Side-chain changes in a minibinder against ribosomal protein bL9

A phenylalanine on a beta strand, next to a proline and close to a helix, marks the site studied here on the large ribosomal subunit protein bL9 from Actinomycetota. The binder is a helical miniprotein of 73 residues. All structures and outcomes are computed predictions, and none has been tested by experiment.

Target sequence: MKVILRSDVNGVGKRGDVCDVADGYARNYLMPKGLAMKATAGAGSQAMAMRRSRDAKDATARAAATAIASKLVPTRISIAVRAGAEGKLFGSVTTTDIVEAVEAQTGIELDRRQLHLTEPIRTVGEHSVAARLHPEVEFPISLDIVAQ

Starting binder sequence: SEKERKRREAIEVIAENAYYIGIYAKQLKEMRERREREGGTPESRRKERMVAKFLRYMIRENKKLKEELARSQ

Co-folded model of the target and the binder:
């Protein structure tokens, strides 16, 4: 039976996809749970509209993420911190500190959940943090940690 | 016209992307030369791979935009 997914279904497809599935699976699980609908001629038009809307929304988000990444990849973000002996920080630089520094120096507002540090930053010098603004848009932000 | 405005905007985006692609390519070259000279670290090698991946992504995206612009002629 051909069905149109109303939601993402693991192992089957994404919302708006037309899938060929076992009749019992469609009639007894997918359709009763509102996860799919029968693929009729009118439903085919609806599926195409849902895919176009989803694709347009993703393309817009990806373009916005790409524009931000384009500006940040060549930019070095300076963070002034108190340091003790041998360039060791009294604490660490967090993703919150990085988000604040990026906004202050570039005007770009990031979410700390979009940043990933493999380990806490506890020394002065050159560092980087991975940023992922979209599943296809991942890039490093260059950091210069300097002693006050 | 609306069609002319959209076309002009696409041309500007393509040019801006090409400018940044040039910067990333130079940045990546400098990172590789430093690694060859100094041996690199796990952190510097990870950053290098991320820049390389983002550069390839930007080239691919700019190629798509150029193709779309050509089809709208």
């Amino acid at each position: 039976m051909k069905v149109i997914l109303r939601s993402d279904v693991n192992g089957v497809g994404k919302r708006g996809d037309v899938c060929d599935v076992a009749d019992g699976y469609a009639r007894n699980y997918l359709m009763p749970k509102g996860l799919a609908m029968k693929a009729t001629a009118g439903a085919g038009s609806q599926a195409m509209a849902m895919r176009r809307s989803r694709d347009a929304k993703d393309a817009t988000a990806r373009a916005a993420a790409t524009a931000i990444a384009s500006k940040l990849v060549p930019t070095r973000i300076s963070i002034a911190v108190r340091a003790g002996a041998e360039g060791k920080l009294f604490g660490s630089v967090t993703t919150t500190d990085i988000v604040e520094a990026v906004e202050a120096q570039t005007g770009i507002e990031l979410d700390r959940r979009q940043l990933h540090l493999t380990e806490p930053i506890r020394t002065v010098g050159e560092h980087s943090v991975a940023a992922r603004l979209h599943p296809e848009v991942e890039f490093p932000i260059s950091l210069d940690i300097v002693a006050q | 016209s609306e069609k002319e405005r959209k076309r002009r905007e696409a041309i500007e985006v393509i040019a801006e992307n090409a400018y940044y692609i040039g910067i990333y390519a130079k940045q990546l070259k400098e990172m590789r030369e430093r690694r060859e000279r100094e041996g690199g670290t796990p952190e510097s090698r990870r950053k290098e791979r991320m820049v390389a991946k983002f550069l390839r992504y930007m080239i691919r995206e700019n190629k798509k935009l150029k193709e779309e612009l050509a089809r709208s002629q």

That phenylalanine, target F139, meets M50 and F54 on the binder's second helix. On the same binder helix, Y57 and E61 reach target R62, while K47 lies against the target's strands. From the binder's first helix, Y20 and Y24 cover target S70 and P74, and R34 forms a salt bridge with target E126. Each mutant is made from, and compared with, the best design so far, called the baseline. Changes are always in the binder.

Y57V greatly reduces predicted binding. The tyrosine hydrogen bonds to target R62 and T66 and rests against T66 and V137, whereas the valine mutant cannot be placed reliably on the target. Valine probably lacks both the reach and the polar tip to serve this partly charged patch.

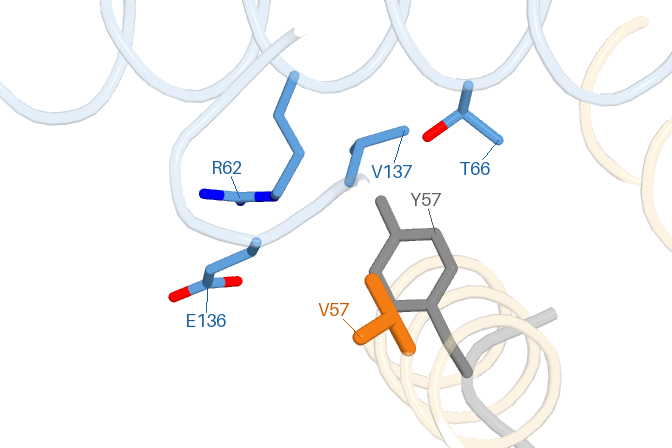
Y57V with target R62, T66, E136 and V137, showing the old side chain in gray, the new one in orange and target residues in blue. In every panel, a dashed line is a polar contact in that particular model; a bond that most other predictions lack is treated as absent in the text.

K6R/I11R improves predicted binding and becomes the baseline. Both positions lie in the first helix and have no lasting contact with the target before or after, so contacts do not explain the gain.

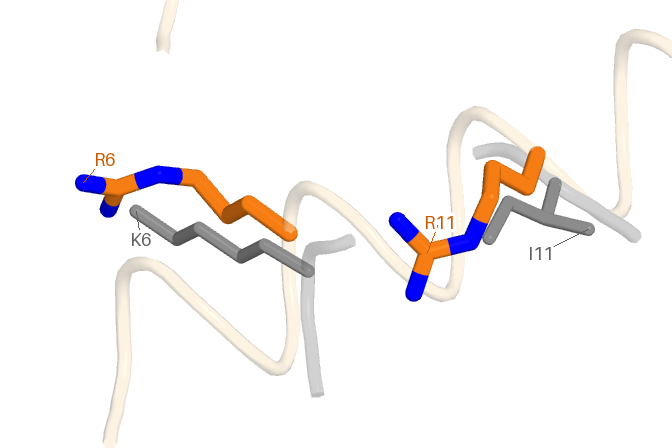
K6R/I11R, with no target residue near enough to draw.

R34G/Y57W scores far below the baseline. No dependable complex is predicted once the arginine that pairs with target E126 and the tyrosine that bonds to target R62 and T66 are both replaced. Glycine may loosen the first helix, and tryptophan is bulkier than tyrosine and has no hydroxyl, so either change could be responsible.

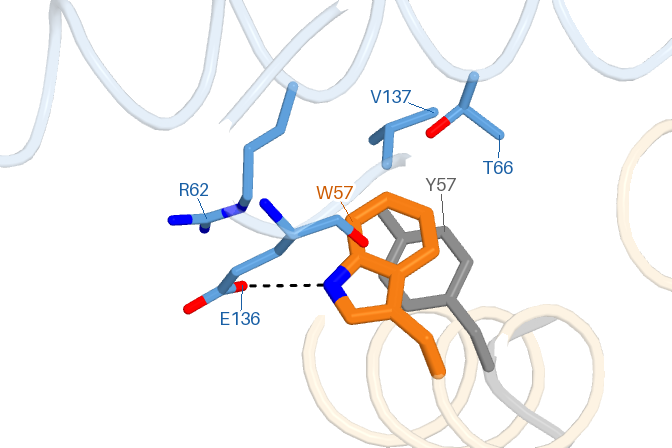
Y57W with target R62, T66, E136 and V137.

R46N/F54T is expected to be a much weaker binder. Binder R46 only grazes target T118, but F54 sits among target A69, S70, V73 and F139, spanning helix and strand. The mutant has no reliable docking position. A small polar threonine in that mostly nonpolar patch is the likelier cause, though it is not tested alone.

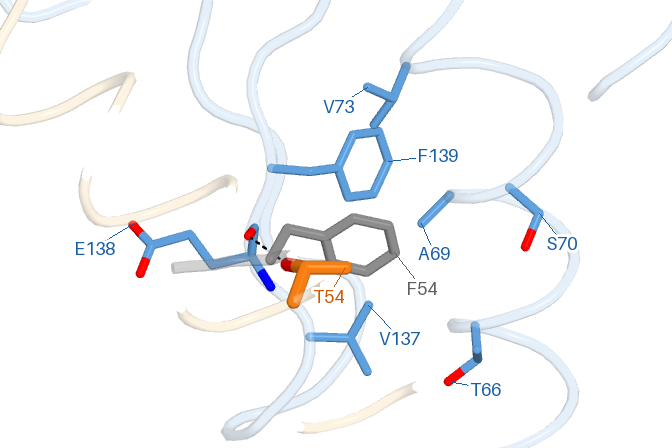
F54T with target T66, A69, S70, V73, V137, E138 and F139.

With F54M/Y57I, predicted binding is far weaker. The rings that meet target F139 and V137 give way to aliphatic side chains, and the binder's placement becomes uncertain. Both replacements are hydrophobic, which suggests that hydrophobicity alone is not enough for this pair of positions.

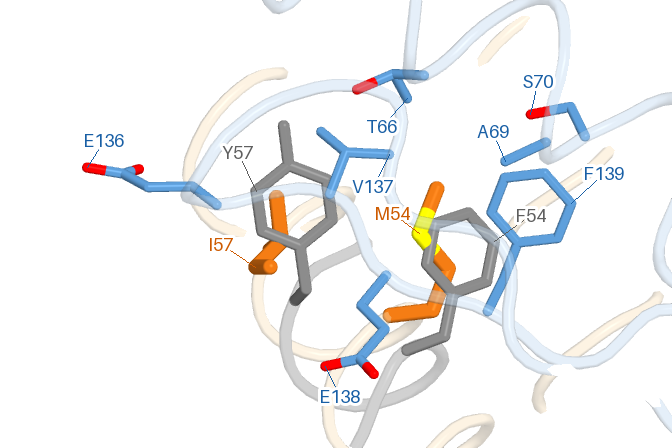
F54M/Y57I with target T66, A69, S70, E136, V137, E138 and F139.

Q27F/E61D sharply reduces predicted binding. The new phenylalanine lies against target V73 and P74, which the glutamine only brushes, while the shorter aspartate loses the salt bridge to target R62. Binder F54 also leaves target V73 and F139 for T66. The lost bridge and the shifted ring may both contribute, despite new hydrogen bonds elsewhere.

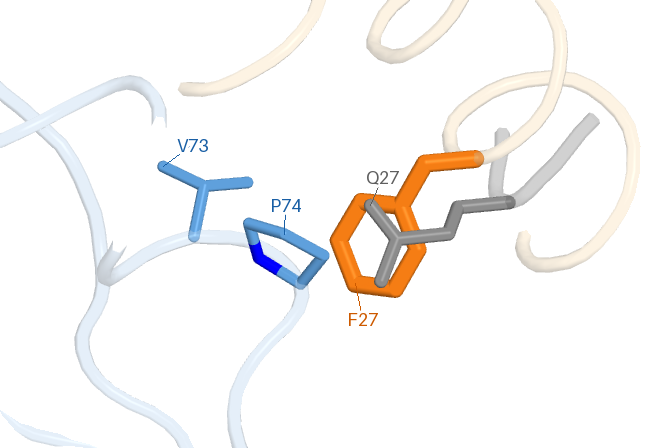
Q27F with target V73 and P74.

Q27F/R46Q scores far below the baseline. Binder position 46 gives up only a marginal contact with target T118. F27 again settles on target V73 and P74, binder F54 again loses target V73 and F139, and binder Y57 drops its hydrogen bond to target T66. The repeated pattern suggests that a ring at position 27 gains local contact at the expense of the second helix's fit.

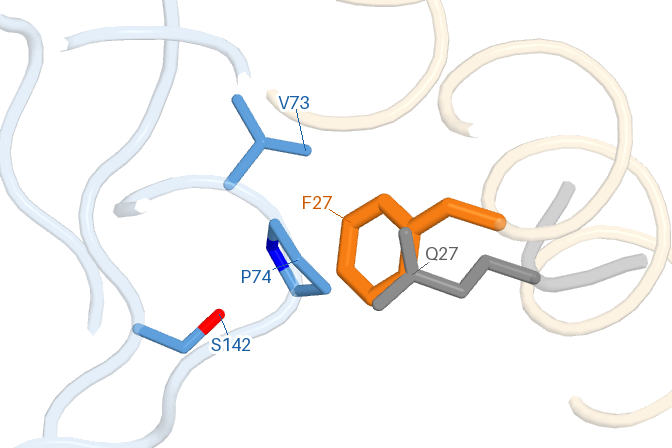
Q27F with target V73, P74 and S142.

Y24V/Q27R is expected to be a stronger binder and is carried forward. The tyrosine hydrogen bonds to target S70 and covers S70, V73 and P74, whereas the valine touches only V73. In exchange, binder I23 reaches target P74 and binder V51 reaches target V73, so the smaller residue may let its neighbors settle closer. The gain comes even though R27 sits near the like charge of target R76, binder F54 loses target F139, and binder Y57 loses its bond to target T66. This mutant alone cannot divide the credit between its changes.

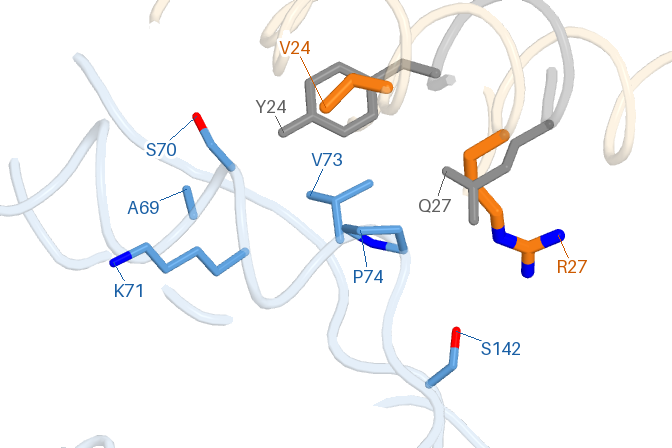
Y24V/Q27R with target A69, S70, K71, V73, P74 and S142.

M50G leaves predicted binding essentially unchanged and is not kept. The methionine spreads over target A130, E138, F139 and P140, while glycine scarcely reaches P140. Binder F54 regains target F139 and binder Y57 regains its bond to target T66, which may offset the missing side chain.

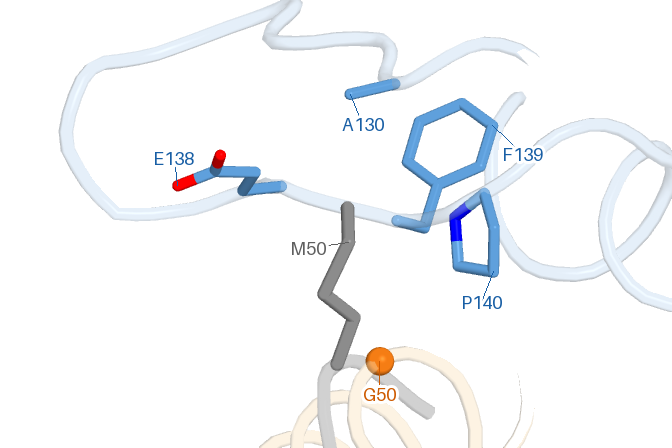
M50G with target A130, E138, F139 and P140.

For Y57R, predicted binding is weaker. The tyrosine's contacts with target R62, T66, E136 and V137 narrow to E136 alone, where the arginine makes a salt bridge and a backbone hydrogen bond. A long polar side chain can evidently find a partner here, but the charge pair seems not to repay the loss of the ring's broader coverage.

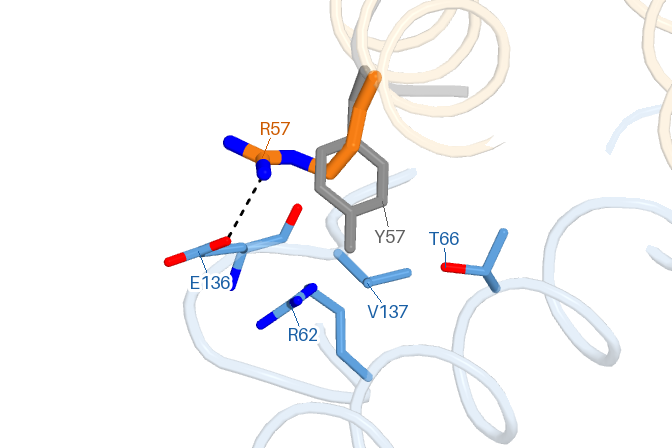
Y57R with target R62, T66, E136 and V137.

R27Q scores above the baseline and replaces it. The restored glutamine removes the positive charge near target R76, rests against target V73 and hydrogen bonds to its backbone. Binder F54 recovers target F139, and binder Y57 its bond to target T66. The new baseline differs from the K6R/I11R design only by Y24V, which isolates the valine as a predicted benefit.

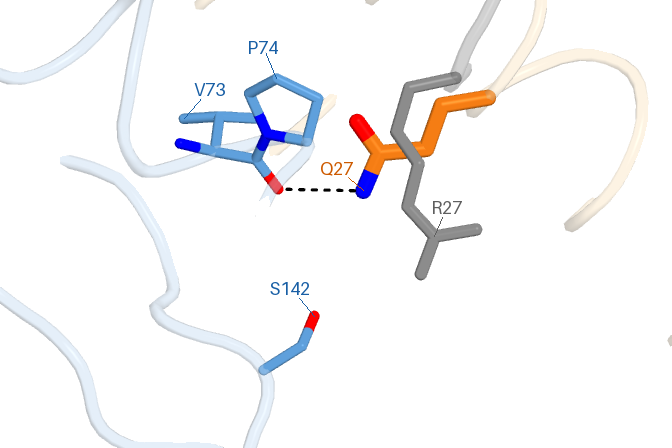
R27Q with target V73, P74 and S142.

With K47F/K53R, predicted binding is about the same, and the baseline stands. The phenylalanine occupies the lysine's place over target S128 and P140, trading a hydrogen bond to target S142 for simple contact. This strand surface appears to accept a ring as readily as the lysine's hydrocarbon stem. Binder position 53 has no regular partner in either form.

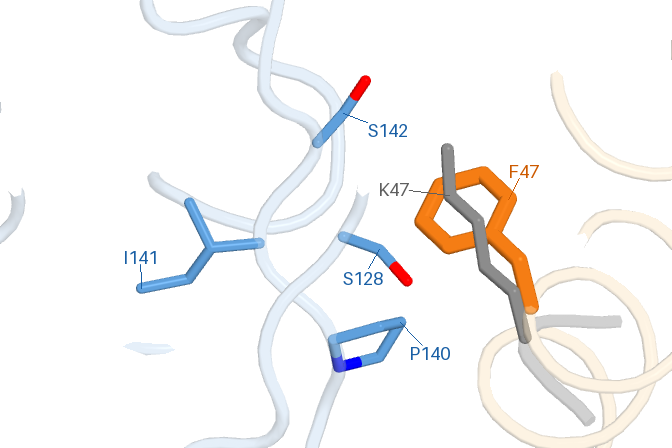
K47F with target S128, P140, I141 and S142.

R6K/K47F scores about level with the baseline and is set aside. F47 again covers target S128, P140 and S142, and binder position 6 stays out of the interface. Since lysine returns there at no evident cost, I11R may be the more useful half of the earlier K6R/I11R pair.

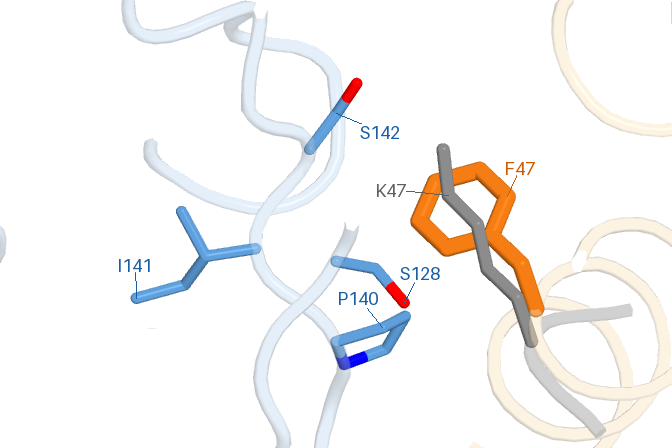
K47F beside target S128, P140, I141 and S142.

E16M/E61K reduces predicted binding. Binder position 16 loses only a faint contact with target K71, but at position 61 a salt bridge with target R62 becomes a meeting of like charges. Binder V24 loses target V73, and binder Q27 its backbone bond there. Repulsion from R62 is a plausible cause, although the changes are not separated.

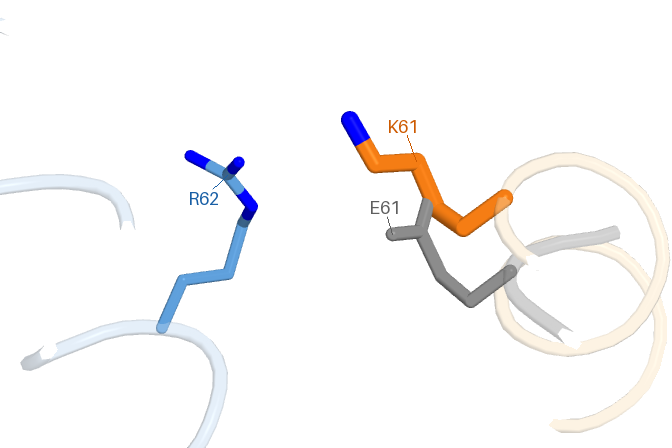
E61K with target R62.

K47L/F54R is expected to be a far weaker binder. No trustworthy arrangement of the complex emerges. Binder position 47 has already tolerated a nonpolar residue, so suspicion falls on F54R, which would put a charge against target A69, V73 and F139.

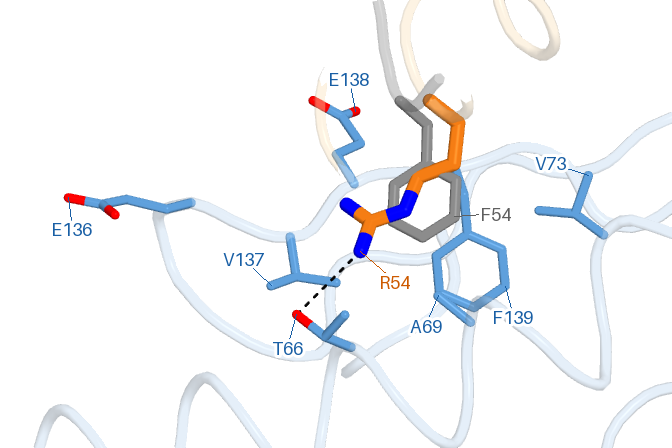
F54R with target T66, A69, V73, E136, V137, E138 and F139.

For R6K/V24Y, predicted binding is greatly reduced. The tyrosine recovers its hydrogen bond to the backbone of target S70, but binder Y20, I23 and Q27 lose their packing against target K71, P74 and V73, respectively. Given that R6K appears harmless alongside K47F, the large ring probably holds its neighbors off the target, even while making more contacts itself.

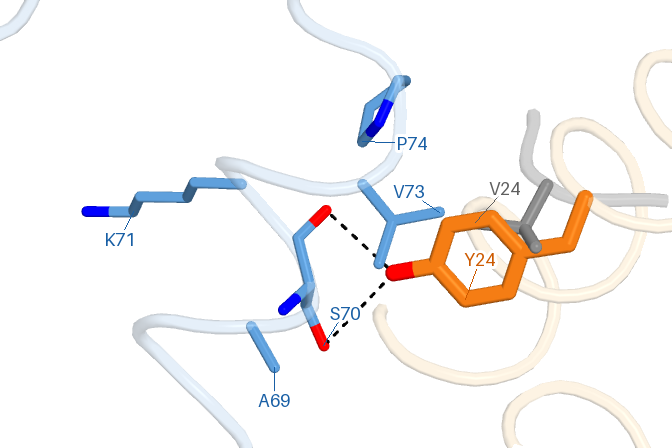
V24Y with target A69, S70, K71, V73 and P74.

P42G/K53R leaves predicted binding about where it is, and neither change is adopted. Both positions are in the second helix and make no persistent contact with the target before or after, consistent with the neutral result.

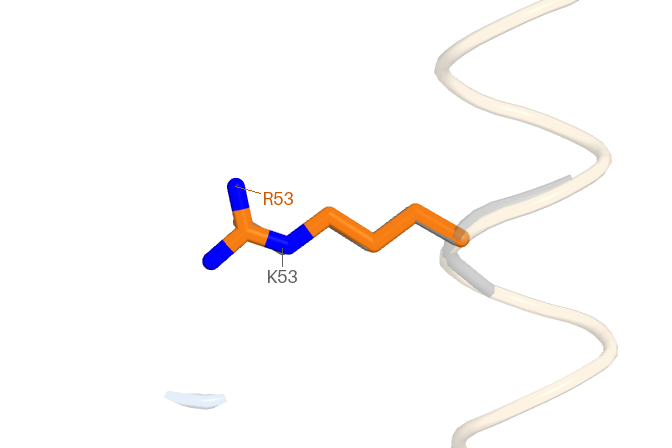
K53R, with no target residue near enough to draw.

V24N/M58Y scores far below the baseline. Binder V24 touches target V73 and binder M58 touches target S70, and with both replaced the complex is no longer predicted with confidence. Asparagine may be too polar for its valine partner, tyrosine may crowd the target helix, or both.

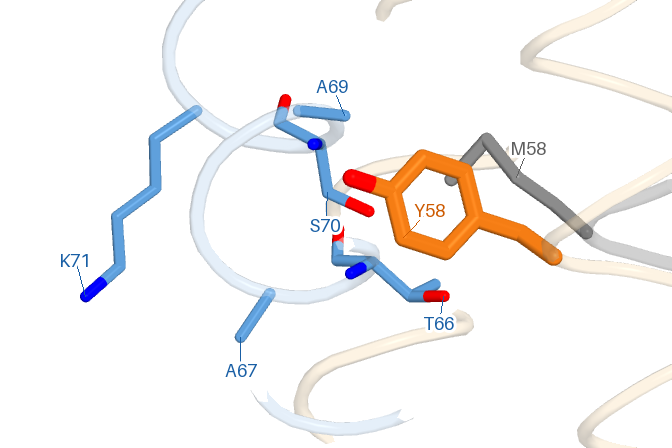
M58Y, laid onto the earlier design's pose, with target T66, A67, A69, S70 and K71.

The best design is the baseline established by R27Q, which differs from the start by K6R/I11R/Y24V. Its predicted binding is far stronger than that of the starting design, and its interface is modelled with confidence.

Final binder sequence: SEKERRRREAREVIAENAYYIGIVAKQLKEMRERREREGGTPESRRKERMVAKFLRYMIRENKKLKEELARSQ

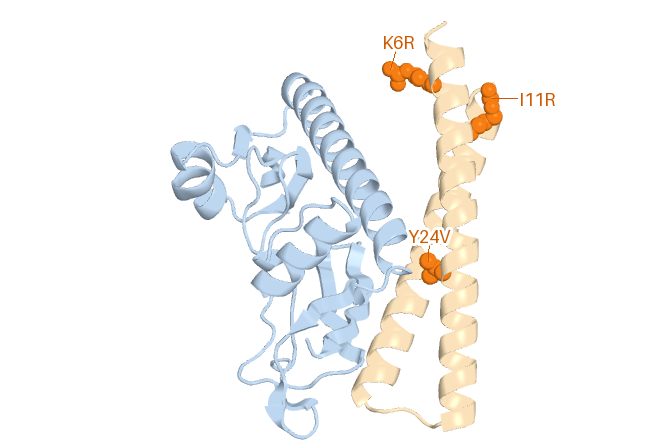
The final complex, with the target in pale blue, the binder in pale orange and the side chains of K6R/I11R/Y24V as orange spheres.

The predictions favor a binder that presents two aromatic residues from its second helix: F54 among target A69, S70, V73 and F139, and Y57 over target T66 and V137, where it can also hydrogen bond. Every mutant replacing either scores below its baseline, although only Y57 is changed alone. Next to these, glutamate is favored at binder position 61 to pair with target R62. Double mutants with a shorter acid or a lysine there are expected to be weaker binders.

On the first helix, the predictions favor modest side chains facing target V73 and P74: a small nonpolar valine at position 24 and a neutral, hydrogen-bonding glutamine at 27. The binder residues over the strands are more forgiving, with lysine or phenylalanine accepted at 47 and even glycine at 50, while the arginine pair at 6 and 11 helps for no reason visible in the contacts. The features to avoid appear to be aromatic bulk at binder positions 24 and 27, positive charge near target R62 or R76, and any new contact gained by unseating binder F54 or Y57.